User: What is the starting design, and how does it sit on its target?
Target, dihydroneopterin aldolase from a Verrucomicrobiota bacterium: MSELENDLIEIKGLGVASRMGVPDDERAVAQRLELDVWMWPERGFLGLGDELGGTVDYGAVAERCREVAGERERRLIETLAEEVAEVLLAGWRLRAVRVTVRKFILADCGSVAVTVERGAGSRESR
Starting minibinder, 66 residues: GLVFKSEEELLASFRRRARQQMLNMQYRLEQADGEEQERIRRFHADNMALQRANFAELYEELRRAQ

The predicted pose of the binder on its target:
Amino acid sequence: MSELENDLIEIKGLGVASRMGVPDDERAVAQRLELDVWMWPERGFLGLGDELGGTVDYGAVAERCREVAGERERRLIETLAEEVAEVLLAGWRLRAVRVTVRKFILADCGSVAVTVERGAGSRESR
Amino acid sequence: GLVFKSEEELLASFRRRARQQMLNMQYRLEQADGEEQERIRRFHADNMALQRANFAELYEELRRAQ
């Protein structure tokens, strides 16, 4: 495995608004969730020449994640995590993504979270 | 259809939600140091502002339906 295959862009603790939850009353009112996003770009960082055009615009990624989270209701944070992963793989040149969604609902724990990992190969016929 | 059938039901739901979020925040603050505590407080403030705005919107929808 080459060093370029391990280059990673990470967004941690991204706040998003989401109408989320199995109970109807929970889902009717948006709550803030946190996302962590890990992206392995198709192209490593070597040779970028200090230019944006050859890498992932993580500001645009963050905005897209906020849009996906806010565009519709969902019952399960698993569904949001899966959809964010799919959208990122479709929209940027990435080999893989990992997405964690954190929900802050339980009185006596820090959070409930789910994590998905998906590779660009999941979009190919084989 | 309306998720809440009365102003009393809607308000009760918001109060339960706000209490749950406050208790979660208090638990997180107990586990954190000063810098992380400030981040947690900001997150909670943003969450409460979002909830308040959504409450106002749903309240208007309910009043229009009555």

Model: All structures and binding effects here come from prediction, not laboratory measurement. The binder lies on the target with two helices and an N-terminal loop. That loop and the start of helix 1 meet target D24 to V29, while the rest of helix 1 covers the target's F104 to G110 loop. Helix 2 runs along target V29 to E34. Substitutions are always in the binder, and the residues they touch are the target's.

User: The first candidate has Q20R and N54T. Q20 grazes I105; N54 rests on V29 and hydrogen-bonds to the A30 backbone. What's the effect on binding?

Model: Positive, as predicted, so this becomes the incumbent. R20 packs against I105, perhaps thanks to its longer side chain. T54 keeps V29 without the hydrogen bond, and binder E57 gains a salt bridge to target R19. Neither substitution can be credited alone.

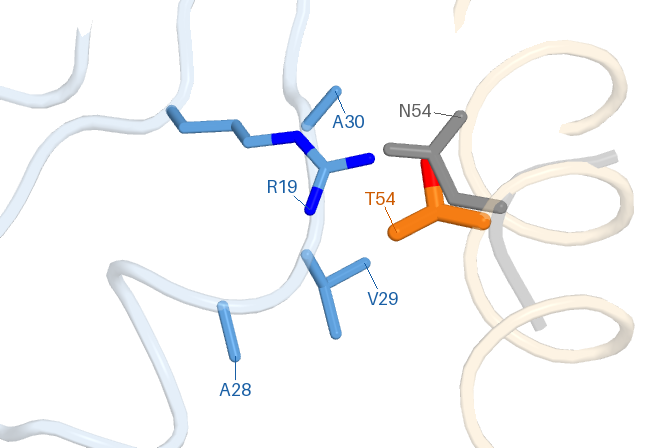
N54T beside target R19 and A28 to A30, with the old side chain gray, the new one orange and the target blue. Throughout, dashed lines are the polar contacts of just the one model drawn; only those that persist from model to model count as bonds in the text.

User: Are N24F, R28G and L50I favourable? N24 touches F104 and bonds to the L106 and C109 backbone, R28 lies on F104, and L50 covers A17 and A30 to R32.

Model: No, strongly unfavourable in the prediction. I50 keeps leucine's partners, but G28 loses contact and F24 lies against I105 to A107 without hydrogen bonds. The loop's backbone probably needs a polar partner, which phenylalanine cannot be.

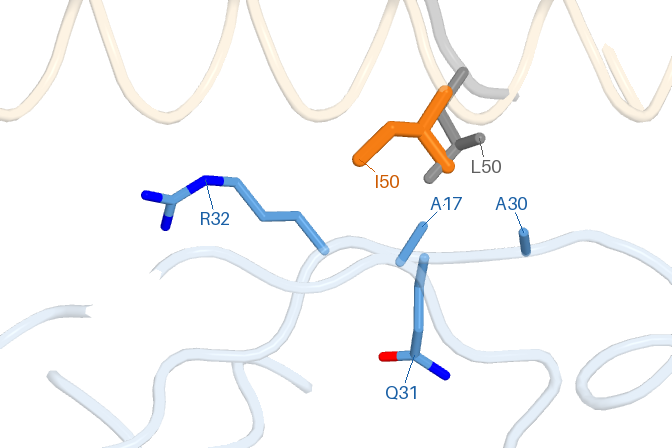
L50I beside target A17 and A30 to R32.

User: V3 touches D24, D25 and A28; R17 touches E26 and V29, bonding to the E26 backbone; N47 bonds to the R32 backbone. What's the likely effect of V3P, R17I and N47E?

Model: Likely a loss in binding. P3 and E47 preserve their contacts, while I17 only leans on E26. Isoleucine's side chain cannot donate a hydrogen bond, which may account for the drop.

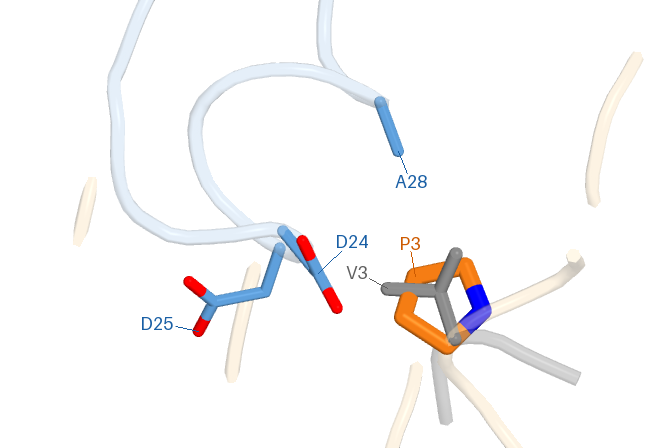
V3P beside target D24, D25 and A28.

User: Can I order F4G, R28F and T54E without losing binding? F4 rests on D25, R28 on F104 and T54 on V29.

Model: No, predicted binding drops sharply. The binder cannot be placed reliably, so there are no new contacts to interpret. Removing the F4 ring is one possible cause.

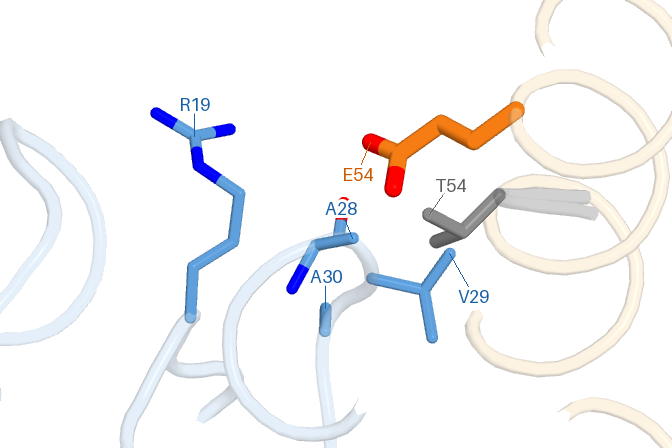
T54E beside target R19 and A28 to A30.

User: S13 hydrogen-bonds to D25, R20 lies on I105, and L50 covers A17 and A30 to R32. Are S13P, R20N and L50F deleterious?

Model: Yes, the modelled loss is large. F50 keeps the same partners, N20 only brushes I105 to A107, and P13 touches D25 without bonding. Proline may distort helix 1, which would fit binder V3 and F4 losing contacts.

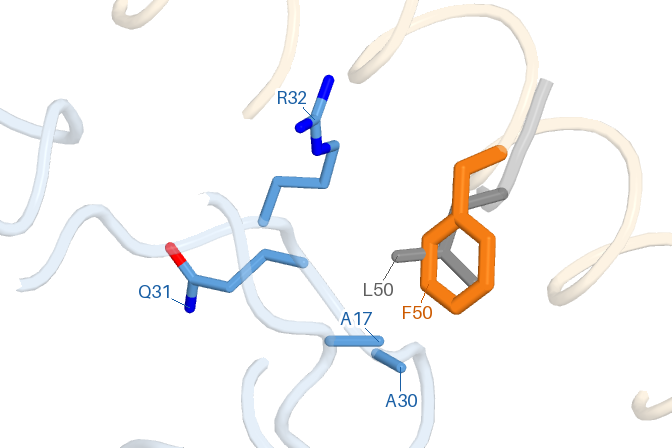
L50F beside target A17 and A30 to R32.

User: What do L23V, R28Q and T54V do? The old residues touch A107, F104 and V29, respectively.

Model: Negative, by a wide computed margin. Q28 reaches F104 and G110, and V54 keeps V29, but V23 leaves A107 and barely reaches D108 and C109. Valine is shorter than leucine and less suited to helices, so it may seat this stretch poorly.

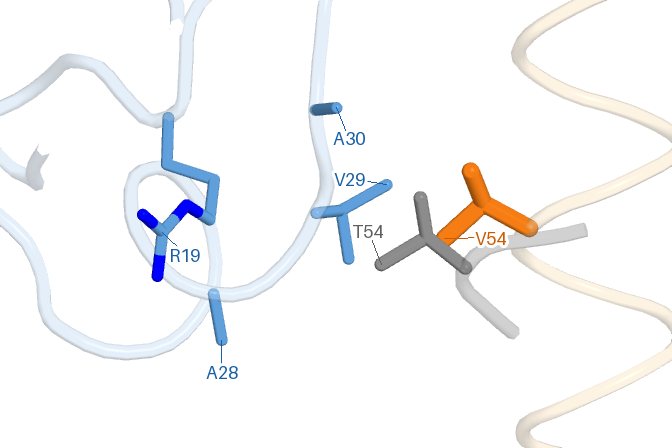
T54V beside target R19 and A28 to A30.

User: V3 touches D24, D25 and A28, R16 forms a salt bridge with D25, and Y27 covers D108 to G110. Would V3F, R16V and Y27G be favourable?

Model: No, they are predicted to be very unfavourable. F3 retains only D24, while V16 and G27 make no lasting contact. Losing both a charge pair and a broad aromatic surface plausibly weakens both ends of the site.

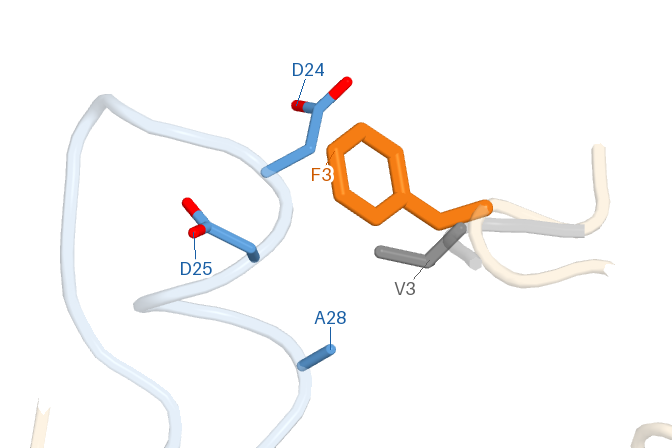
V3F beside target D24, D25 and A28.

User: What's likely with V3I, R16M and L50F? Again V3 sits on D24, D25 and A28, R16 pairs with D25, and L50 covers A17 and A30 to R32.

Model: Likely a large loss, with no dependable binding arrangement. Methionine has much of arginine's length but no charge to offer D25. That may matter, though the bulkier F50 is also a suspect.

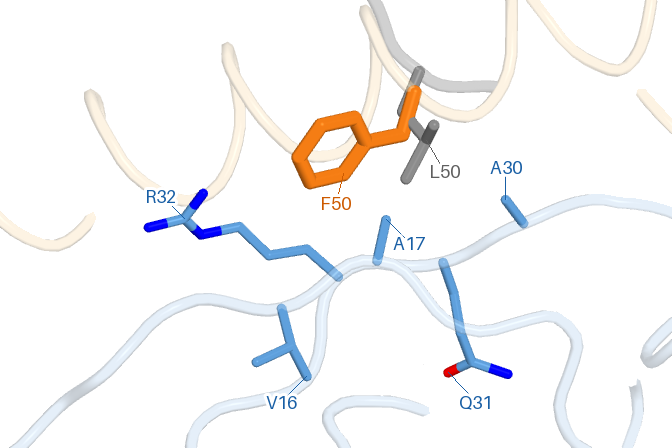
L50F beside target V16, A17 and A30 to R32.

User: D46 lies against R32, and L58 against A28. Can I safely order D46P with L58V?

Model: No, binding is expected to fall steeply, and the binder's position becomes uncertain. Proline probably disrupts helix 2, and it also removes a negative charge beside target R32.

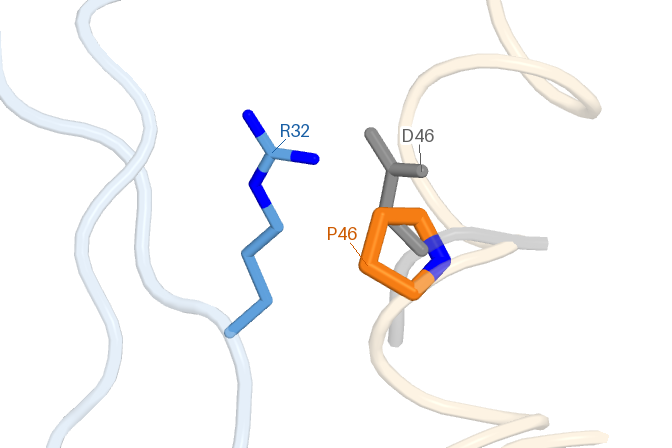
D46P beside target R32.

User: Is N47D with L58K deleterious? N47 packs against R32 and bonds to its backbone, and L58 touches A28.

Model: No, it is predicted to be advantageous, and the candidate becomes the incumbent. Both new residues keep those contacts, and binder F4 picks up V29. The contacts explain little, but D47 may complement the positive R32, and lysine may suit a partly exposed position.

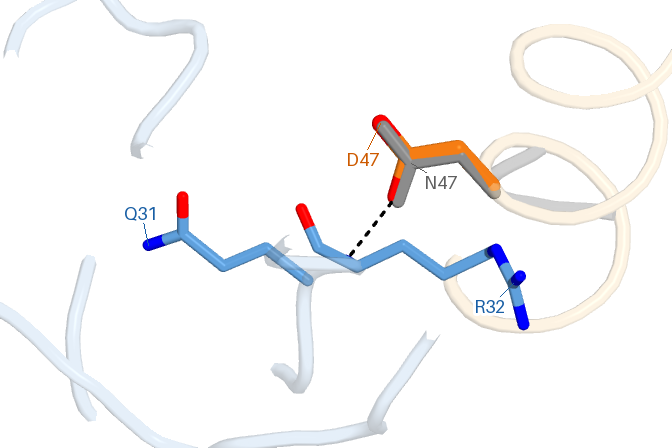
N47D beside target Q31 and R32.

User: F4 now touches D25 and V29, D47 bonds to the R32 backbone, and Q51 skims V29 and A30. What's the verdict on F4T, D47N and Q51L?

Model: Negative, with a large predicted loss. N47 keeps the bond and L51 packs on V29, but T4 loses contact and binder V3 comes away too. The N-terminal loop seems to need a large side chain at position 4.

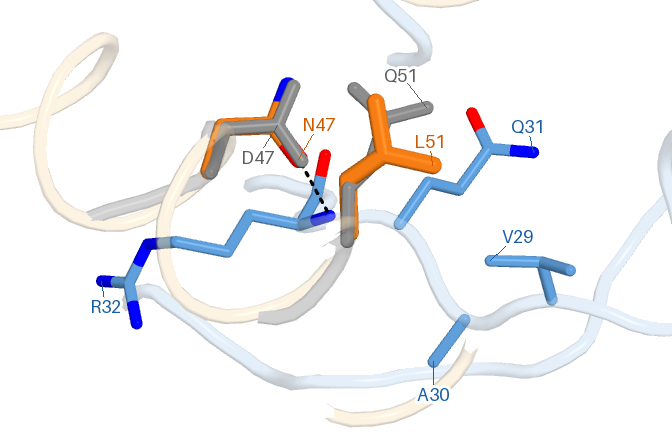
D47N and Q51L beside target V29 to R32.

User: Are N24V, R28F and K58M favourable? N24 touches F104 and bonds to the L106 and C109 backbone, R28 covers F104 and G110, and K58 meets A28.

Model: No, markedly unfavourable as modelled. F28 keeps arginine's partners, M58 hardly reaches A28 or V29, and V24 touches F104 without hydrogen bonds. As with F24, a nonpolar side chain probably leaves the loop's backbone unsatisfied.

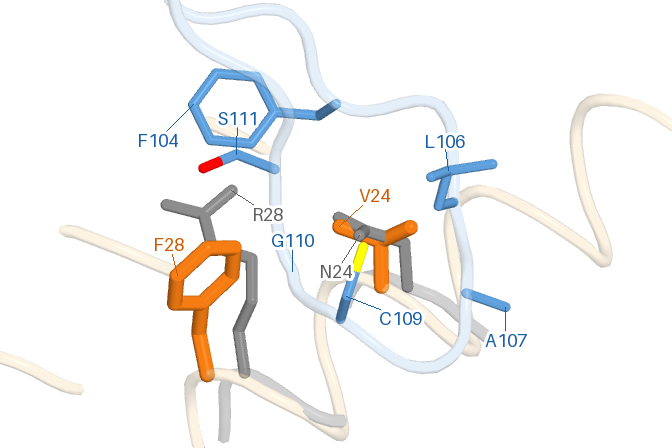
N24V and R28F beside target F104, L106, A107 and C109 to S111.

User: L23 rests on A107. In this incumbent, T54 touches V29 and A30 and bonds to the A30 backbone. What's the likely effect of L23A and T54Q?

Model: Likely a loss. Both positions keep their contacts, though binder L50 slips off R32. Alanine may bury less of A107 than leucine does, but the cause is unclear.

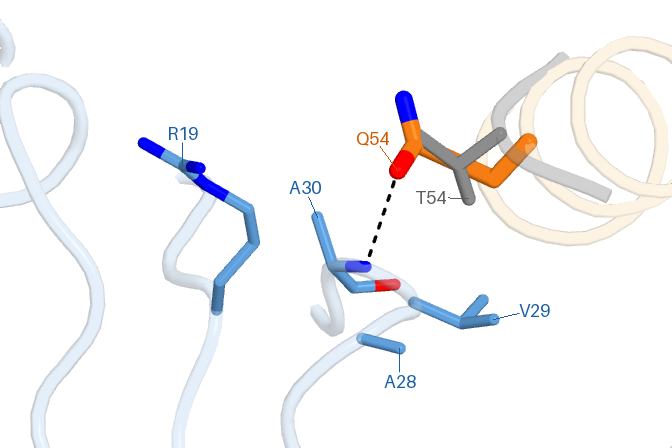
T54Q beside target R19 and A28 to A30.

User: Can I order L23M and Y27E without worry? L23 touches A107, and Y27 spans D108 to G110.

Model: No, computed binding falls a long way. M23 keeps A107, while E27 touches D108 and C109 but loses G110. Replacing a ring with an acid next to target D108 probably costs packing and adds repulsion.

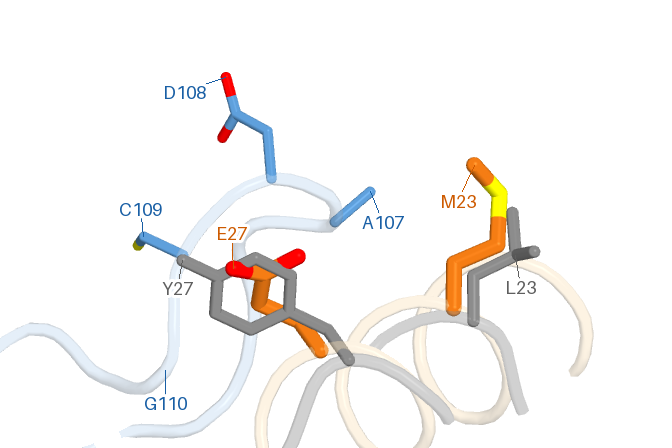
Y27E and L23M beside target A107 to G110.

User: S13 now only grazes D25, Q51 skims V29 and A30, and T54 touches both, bonding to the A30 backbone. Are S13F, Q51S and T54Q deleterious?

Model: No, the prediction is advantageous, making this the incumbent. F13 spreads across D25, E26 and V29, S51 sits clear of the target, and Q54 keeps threonine's contacts. Binder F14 also reaches V29, and K58 bonds to the A28 backbone. Aromatic packing around V29 is a plausible reason, though no substitution is isolated.

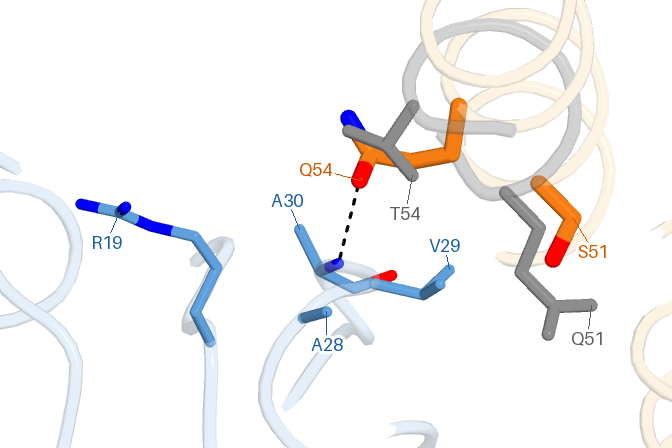
T54Q and Q51S beside target R19 and A28 to A30.

User: F4 lies on D25 and V29, and L23 on A107. What's the effect of F4W with L23A?

Model: Negative, the prediction says. W4 adds A28 and A23 keeps A107, but binder R17 loses its backbone bonds to E26 and V29. The larger ring may crowd that region, or the smaller alanine may be responsible.

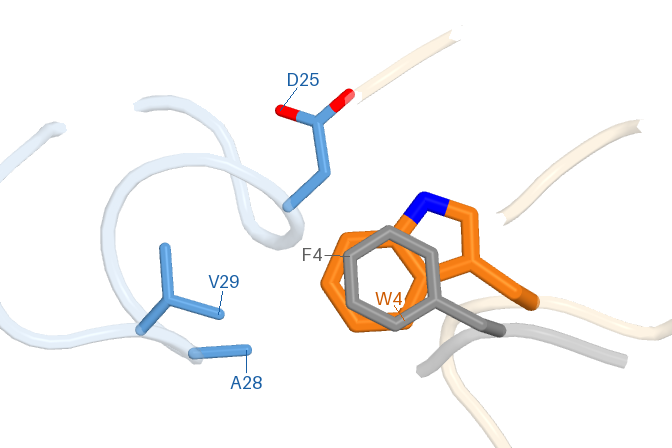
F4W beside target D25, A28 and V29.

User: Is L23A with R52V favourable? L23 touches A107, while R52 has no regular partner on the target.

Model: No, the expected loss is large. A23 still touches A107, V52 stays clear, and binder R17 loses its bond to the V29 backbone. The contacts hardly explain a drop this size; valine may destabilise helix 2, adding to any cost of shortening L23.

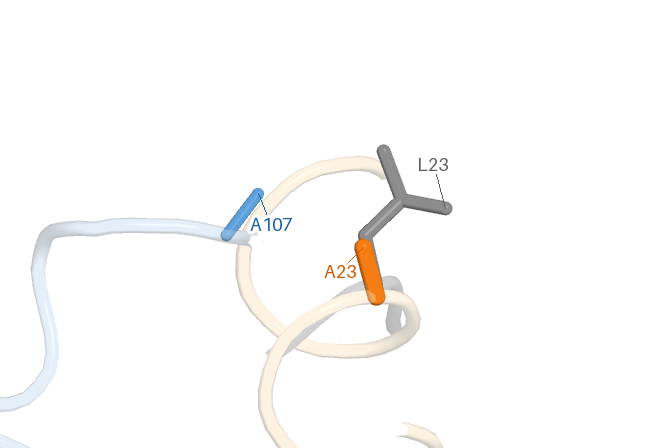
L23A beside target A107.

User: Which design comes out best overall?

Model: The incumbent, carrying S13F, Q20R, N47D, Q51S, N54Q and L58K. It is predicted to bind far better than the start, with a confidently modelled interface.
Final sequence: GLVFKSEEELLAFFRRRARRQMLNMQYRLEQADGEEQERIRRFHADDMALSRAQFAEKYEELRRAQ

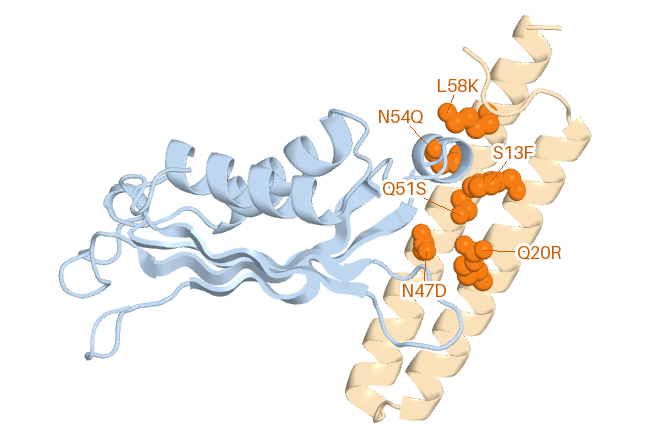
The final complex, with the target pale blue, the binder pale orange and side chains that differ from the start as orange spheres.

User: What does this target want from a binder?

Model: Around target D25 to V29, the predictions favour phenylalanines at binder positions 4, 13 and 14, with R16 for the salt bridge and R17 for backbone hydrogen bonds. On the target's F104 to G110 loop, they favour long arginines at 20 and 28, leucine at 23, a hydrogen-bonding asparagine at 24 and tyrosine at 27.

Along helix 2, they favour R39 pairing with target E34, F43 and L50 for packing, and acidic D46 and D47 beside target R32. Polar Q54 and K58 bond to the target backbone at A30 and A28.

They disfavour helical prolines, small residues at 4 or 23, nonpolar ones at 16, 17 or 24, and glycine or an acid at 27. Because substitutions come in groups, each single-position preference remains an inference.